# Reshaping a minibinder against the HigA antidote protein

The target is a bacterial addiction module antidote protein of the HigA family, whose members are the antitoxins of toxin–antitoxin pairs. Its binding site combines an N-terminal loop with a helical surface that mixes nonpolar and charged side chains.

Target sequence, possibly a single domain of the protein: MALKMHASLAVHPGDWLKTEMVEAHGLKIGDLADHLGVTRQTVSRLLNQRQDLTADMAIRFEKLFGIDADTLMRMQIRHDLAVARGHADELSVKPLAA

Starting minibinder, 90 residues: ETLRESARRAARIMEVEDPSEKLNIAMDFMDYLDSNPDEVLRFIDEREGRLSPEERSTVYRFRVNYKPRSAMLELLSALGKVMLRLAAED

Predicted complex (target, then binder):
Amino acid sequence: MALKMHASLAVHPGDWLKTEMVEAHGLKIGDLADHLGVTRQTVSRLLNQRQDLTADMAIRFEKLFGIDADTLMRMQIRHDLAVARGHADELSVKPLAA
Amino acid sequence: ETLRESARRAARIMEVEDPSEKLNIAMDFMDYLDSNPDEVLRFIDEREGRLSPEERSTVYRFRVNYKPRSAMLELLSALGKVMLRLAAED
Repeated sequence: MALKMHASLAVHPGDWLKTEMVEAHGLKIGDLADHLGVTRQTVSRLLNQRQDLTADMAIRFEKLFGIDADTLMRMQIRHDLAVARGHADELSVKPLAA
Repeated sequence: ETLRESARRAARIMEVEDPSEKLNIAMDFMDYLDSNPDEVLRFIDEREGRLSPEERSTVYRFRVNYKPRSAMLELLSALGKVMLRLAAED
């Protein structure tokens, strides 16, 4: 693990979007889902970190809020790698022959 | 790349208007910290006596399990300011 200070550096995009876009603007889940063109369940699962951010959803958020989809996807990748690195010792890999 | 360059960019996170640019600067700084963890921790630890009480609080919050919400950008920027100030004193 590259940094042990706290796992919070590996922010899930759903949690960030919940805090910074949804709660900061006082949006209800139903209104957000209507604007994004997706179901309430889809929005709820993402914002509660029960579902990963997909590229389609990143584009929908970009269209709605103007935040770059590439930036949101980078956040998702960083989160996924941080989780994987946290259990890297459990991943069995055979080295290539020298 | 360098500690000073990374710290300088991070120190200005909260002055950036564009949300995407803010997040990219924050993630660049986190990437730097992840790539250089022992060096950064050693840099700060060797200079702990030079920290103000507020700066000590910032470093402490970063060392412990800090919640990754809106305060994350503020914490990263504050850490960048501490590191930049310490580097400038050398």

The structures here are computed models, so every effect on binding is a prediction, not a measurement.

At the start, binder helix 2 lies against target Trp16, Thr71, Arg74, Met75 and Arg78, while helices 3 and 4 meet the target's N-terminal loop. Each round applies one or more mutations to the working design, the best binder so far, and compares the result with it.

## Round 1: Tyr66Phe + Ser70Gly

With Tyr66Phe + Ser70Gly, the modelled interface improves, and the pair enters the working design. Both mutations lie in the binder loop after helix 4. Position 66 gives up a backbone hydrogen bond to target Ser8 and now only grazes it, while position 70 brushes target Thr19 and Glu20 as before. These contacts do not explain the gain, and neither mutation can be credited alone.

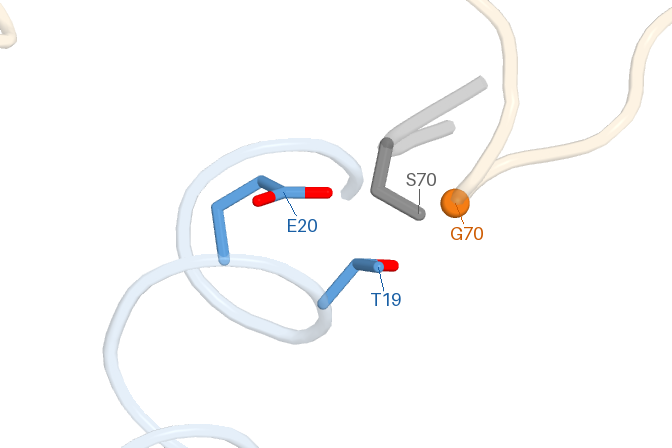
Ser70Gly beside target Thr19 and Glu20, with the old side chain in gray, the new residue in orange and target residues in blue. Here and below, any dashes link polar atoms that lie close in one sampled model; the text counts only contacts that most of the models share.

## Round 2: Met27Asp

Met27Asp ranks far worse and is dropped. In helix 2, the binder's methionine rests against target Arg74, Met75 and Arg78; with aspartate, the binder cannot be placed reliably. Nearby arginines might seem to invite an acid, but this spot probably needs a long nonpolar group against their stems and the target methionine.

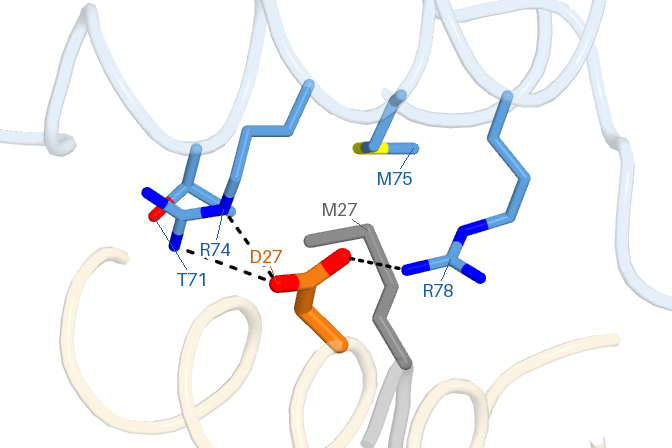
Met27Asp with target Thr71, Arg74, Met75 and Arg78.

## Round 3: Asp28Glu + Arg69Asn

Asp28Glu + Arg69Asn is expected to reduce affinity sharply, so neither is kept. Binder Asp28, in helix 2, forms a salt bridge with target Arg74 that the longer glutamate fails to maintain. Loop position 69 goes from skimming target Asp15 and Thr19 to resting on Thr19.

Target Arg74 also loses its salt bridge to binder Asp31 and its backbone hydrogen bond with binder Asn24, and binder Asn65 leaves target His6. Disruption around that arginine is a plausible cause, although the mutations are not tested separately.

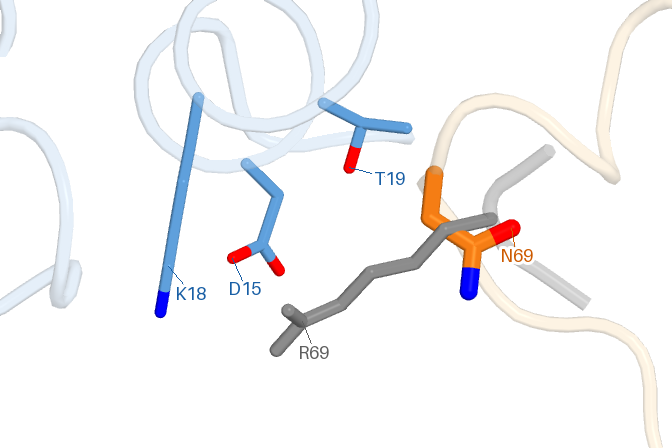
Arg69Asn with target Asp15, Lys18 and Thr19.

## Round 4: Lys67Ser

Lys67Ser makes the modelled interaction weaker, and lysine stays. Neither residue holds a stable contact with the target from this binder loop position, so the contacts leave the loss unexplained.

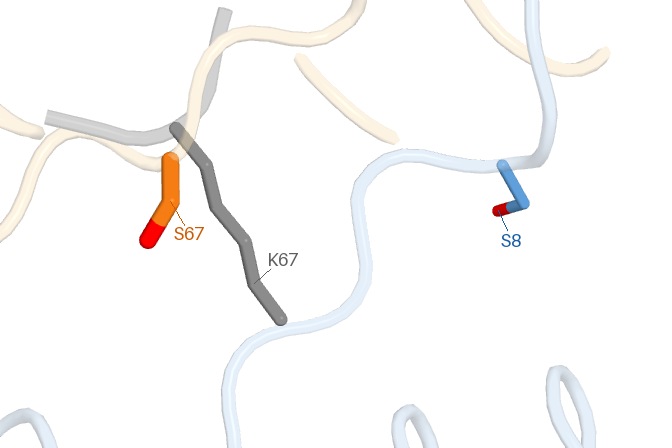
Lys67Ser near target Ser8.

## Round 5: Gly70Asp

The Gly70Asp variant ranks worse and is set aside. The binder's loop glycine lightly touches target Thr19 and Glu20, whereas aspartate grazes only Glu20, and binder Asn65 loses its packing against target His6. Bringing two acids together may be unfavorable, or the loop may benefit from glycine's backbone freedom.

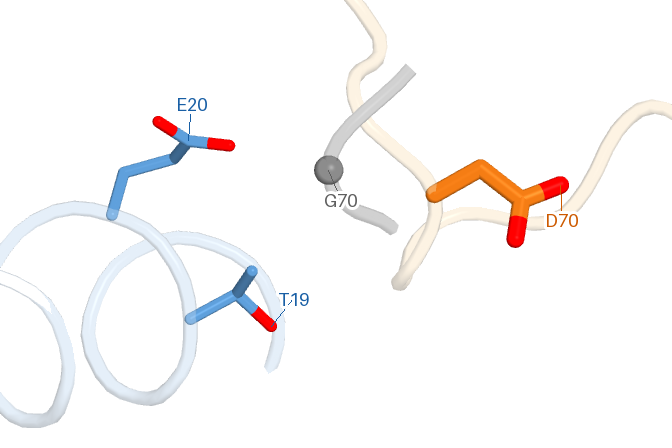
Gly70Asp beside target Thr19 and Glu20.

## Round 6: Lys67Asn

With Lys67Asn, the design is expected to be a weaker binder, so lysine again remains. Asparagine, like lysine, makes no lasting target contact, and binder Met27 even gains packing against target Thr71. Since serine also loses here, lysine may help indirectly, through its charge or the loop's shape.

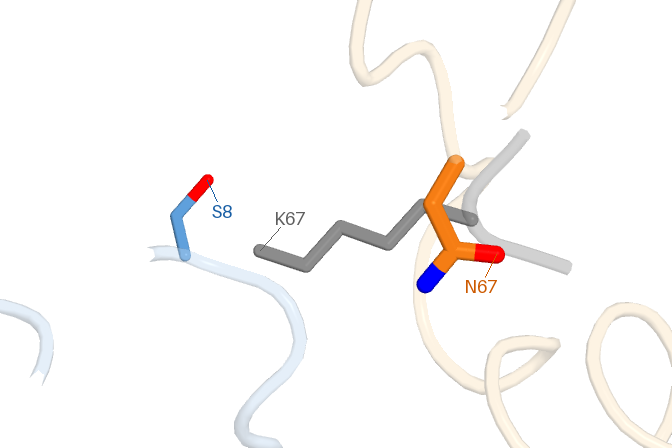
Lys67Asn near target Ser8.

## Round 7: Met27Gly + Asp38Glu

Under Met27Gly + Asp38Glu, the modelled interface deteriorates severely, and both are discarded. Glycine removes the side chain that lies against target Arg74, Met75 and Arg78, and no dependable binding arrangement emerges. Binder Asp38, in helix 3, has no persistent target contact to lose. Together with round 2, this points to the missing methionine, though an effect of Asp38Glu cannot be excluded.

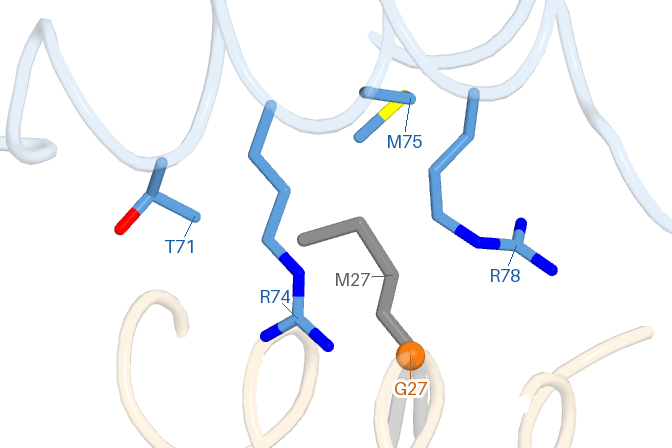
Met27Gly, with the variant overlaid on the earlier design's pose, beside target Thr71, Arg74, Met75 and Arg78.

## Round 8: Arg63Leu

Arg63Leu is expected to enhance affinity and joins the working design. Arginine at this helix 4 position has no regular target partner, but with leucine the binder backbone forms a hydrogen bond to the backbone of target His6. Packing also appears between binder Met27 and target Thr71, binder Asp34 and target Leu9, and binder Pro37 and target Met5, while binder Asn65 loosens from target His6.

A leucine side chain cannot supply that hydrogen bond itself. More likely, replacing a long, charged residue lets the target's loop settle closer.

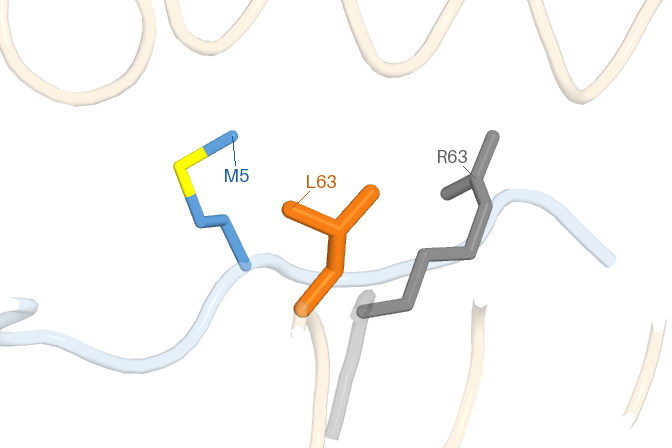
Arg63Leu beside target Met5.

## Round 9: Leu23Val

Leu23Val ranks worse and is not carried forward. From helix 2, the binder's leucine reaches target Trp16, Thr71 and Met75; valine no longer reaches Met75. Binder Met27, Leu33 and Leu41 also lose packing against target Thr71, Leu9 and Met5, respectively. Valine is nonpolar too, but apparently too short to fill this space.

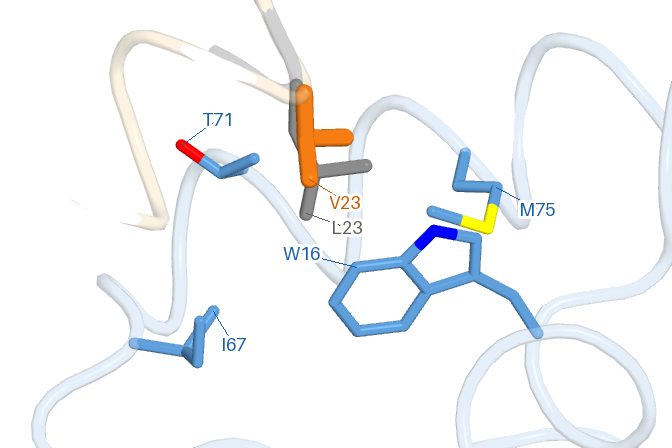
Leu23Val among target Trp16, Ile67, Thr71 and Met75.

## Round 10: Pro19Ile

With Pro19Ile, the modelled interaction gets stronger, and the working design takes up the mutation. Proline, at the start of binder helix 2, scarcely meets target Ile67, whereas isoleucine nestles against both Ile67 and Trp16 of the target. Fuller coverage of this hydrophobic patch is the likely benefit.

Elsewhere, binder Leu63 gains packing against target Met5. Binder Arg69 forms a salt bridge with target Asp15, although it also approaches the like charge of target Lys18.

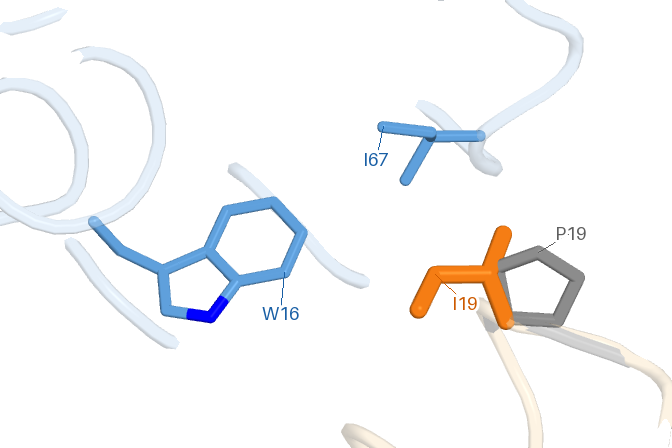
Pro19Ile with target Trp16 and Ile67.

## Round 11: Phe62Arg

Phe62Arg is expected to give a weaker binder, so phenylalanine is retained. Its ring, on binder helix 4, lies against target Leu9, which arginine hardly reaches. Binder Phe66 also loses contact with target Ala10, while binder Leu33 and Val40 pick up target Met5. A charged group seems a poor substitute for a ring beside a nonpolar leucine.

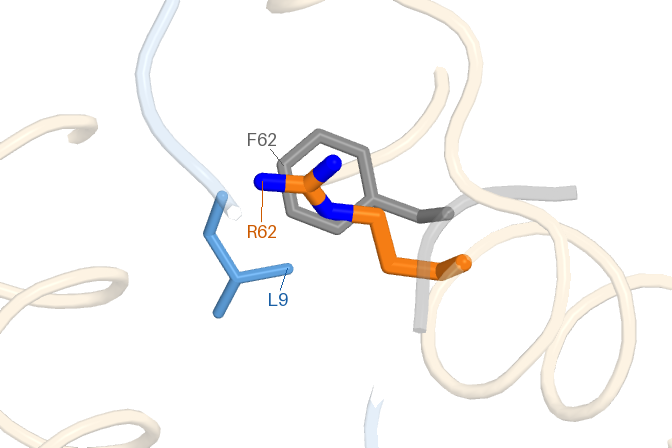
Phe62Arg beside target Leu9.

## Round 12: Asn65Gln

Asn65Gln ranks about the same, and the working design keeps asparagine. Either amide, at the end of binder helix 4, makes only glancing contact with target His6. Binder Tyr60 loses its packing against target Leu3 without evident cost.

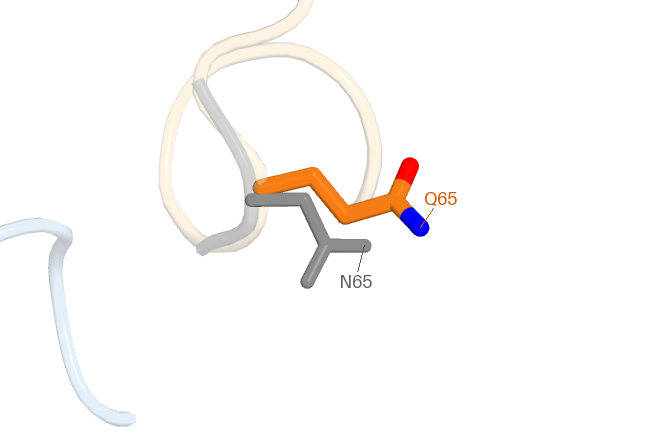
Asn65Gln, with no target residue close enough to be drawn.

## Round 13: Leu63Trp

After Leu63Trp, the modelled interface deteriorates, so leucine stays. Tryptophan spreads over target Leu3, Lys4 and Met5, where leucine covers only Met5, and binder Val59 gains contact with target Leu3. However, the backbone hydrogen bond to target His6 disappears, as does the bond from binder Asp34 to the backbone of target Leu9. Binder Asn24 and Met27 also lose packing against target Thr71.

Of arginine, leucine and tryptophan, only leucine supports the backbone pairing, which suggests that a moderately sized nonpolar residue fits best.

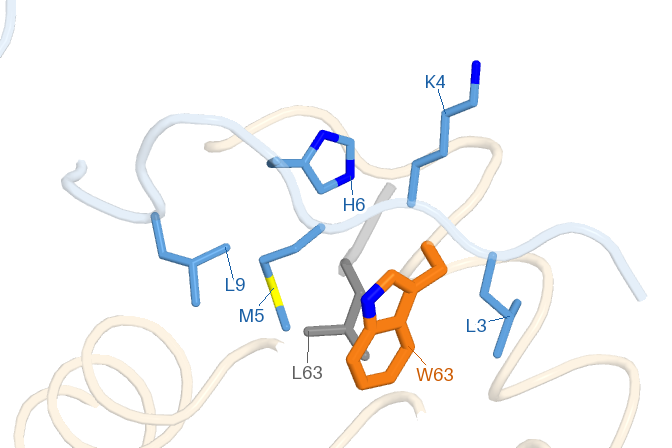
Leu63Trp with target Leu3, Lys4, Met5, His6 and Leu9.

## Round 14: Gly70Tyr

Gly70Tyr is expected to reduce affinity and is left behind. Tyrosine leans on target Thr19, which glycine merely brushes, and binder Val40 and Pro68 gain contacts with target Met5 and Val11, respectively. In exchange, binder Tyr60 parts from target Leu3 and binder Phe66 from target Ala10. With aspartate also losing here, small size or flexibility is a better explanation than charge alone.

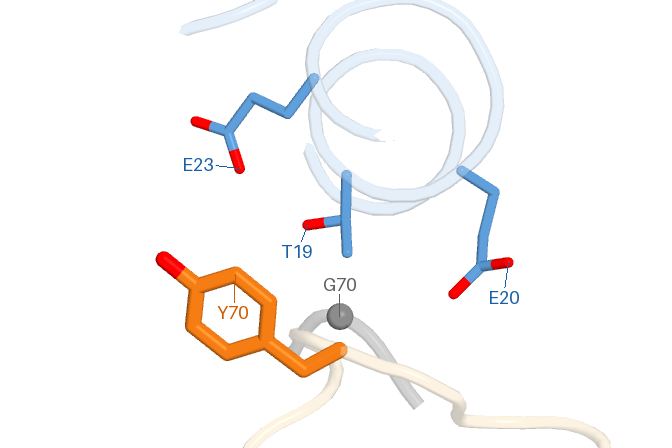
Gly70Tyr near target Thr19, Glu20 and Glu23.

## Round 15: Asp31Asn

Asp31Asn leaves predicted affinity essentially unchanged and is not adopted. The aspartate in binder helix 2 forms salt bridges with target Arg74 and Arg78 and packs against Arg78; asparagine offers just a hydrogen bond to Arg78. Target Met5 meanwhile trades contact with binder Leu63 for binder Val40. The charge appears dispensable, perhaps because binder Asp28 and Asp34 still pair with those arginines.

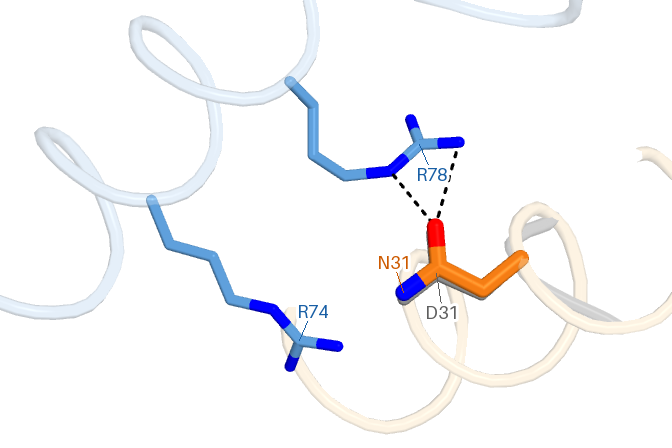
Asp31Asn with target Arg74 and Arg78.

## Round 16: Pro37Phe

With Pro37Phe, the modelled interaction gets weaker, and proline is kept. At the start of binder helix 3, proline contacts target Met5. Phenylalanine adds target Lys4, and binder Phe62 gains target Met5, but binder Leu41 loses both those target residues and binder Tyr60 loses target Leu3. The bulky ring probably displaces packing that is already useful.

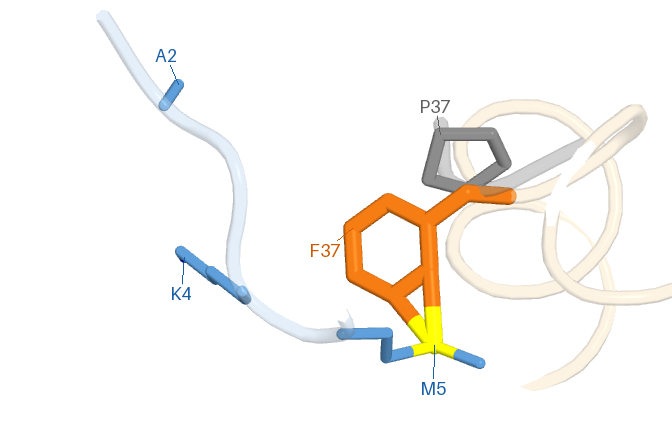
Pro37Phe with target Ala2, Lys4 and Met5.

## The final design

The best design is the one from round 10, carrying Pro19Ile + Arg63Leu + Tyr66Phe + Ser70Gly. It ranks far better than the start, and its interface is predicted with confidence.

Final sequence: ETLRESARRAARIMEVEDISEKLNIAMDFMDYLDSNPDEVLRFIDEREGRLSPEERSTVYRFLVNFKPRGAMLELLSALGKVMLRLAAED

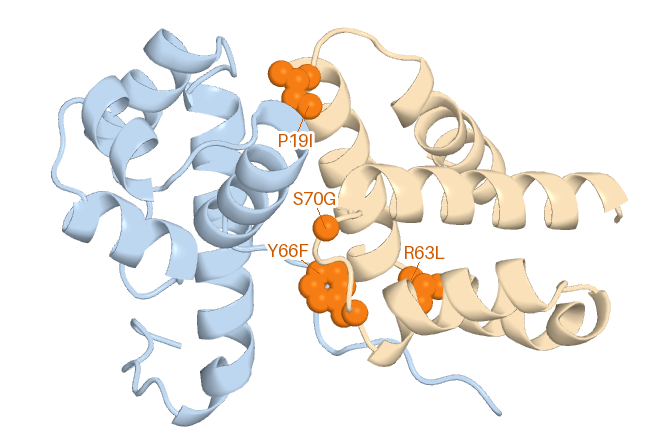
The whole final complex, with the target in pale blue, the binder in pale orange and side chains that differ from the start as orange spheres.

## What this target wants from a binder

Against target Trp16, Ile67, Thr71 and Met75, the predictions favor nonpolar side chains with enough reach: binder Ile19, Leu23 and especially Met27. Alongside them, binder Asn24, Asp28 and Asp34 supply polar partners for target Arg74 and Arg78, while binder position 31 accepts an acid or an amide.

Along the target's N-terminal loop, the models favor hydrophobic packing that leaves room for backbone hydrogen bonds. Binder Pro37, Phe62 and Leu63 each outrank the alternatives tried, and binder Phe66 lies against target His6, Leu9, Ala10 and Val11 in the final model. The binder's own loop fares best with Lys67 and Gly70, despite their scant target contact.

The predictions argue against shortening binder positions 23 and 27, putting charge at 27 or 62, disturbing the partners of target Arg74 together, and adding bulky rings at binder positions 37, 63 or 70, where new contacts come at the expense of existing ones.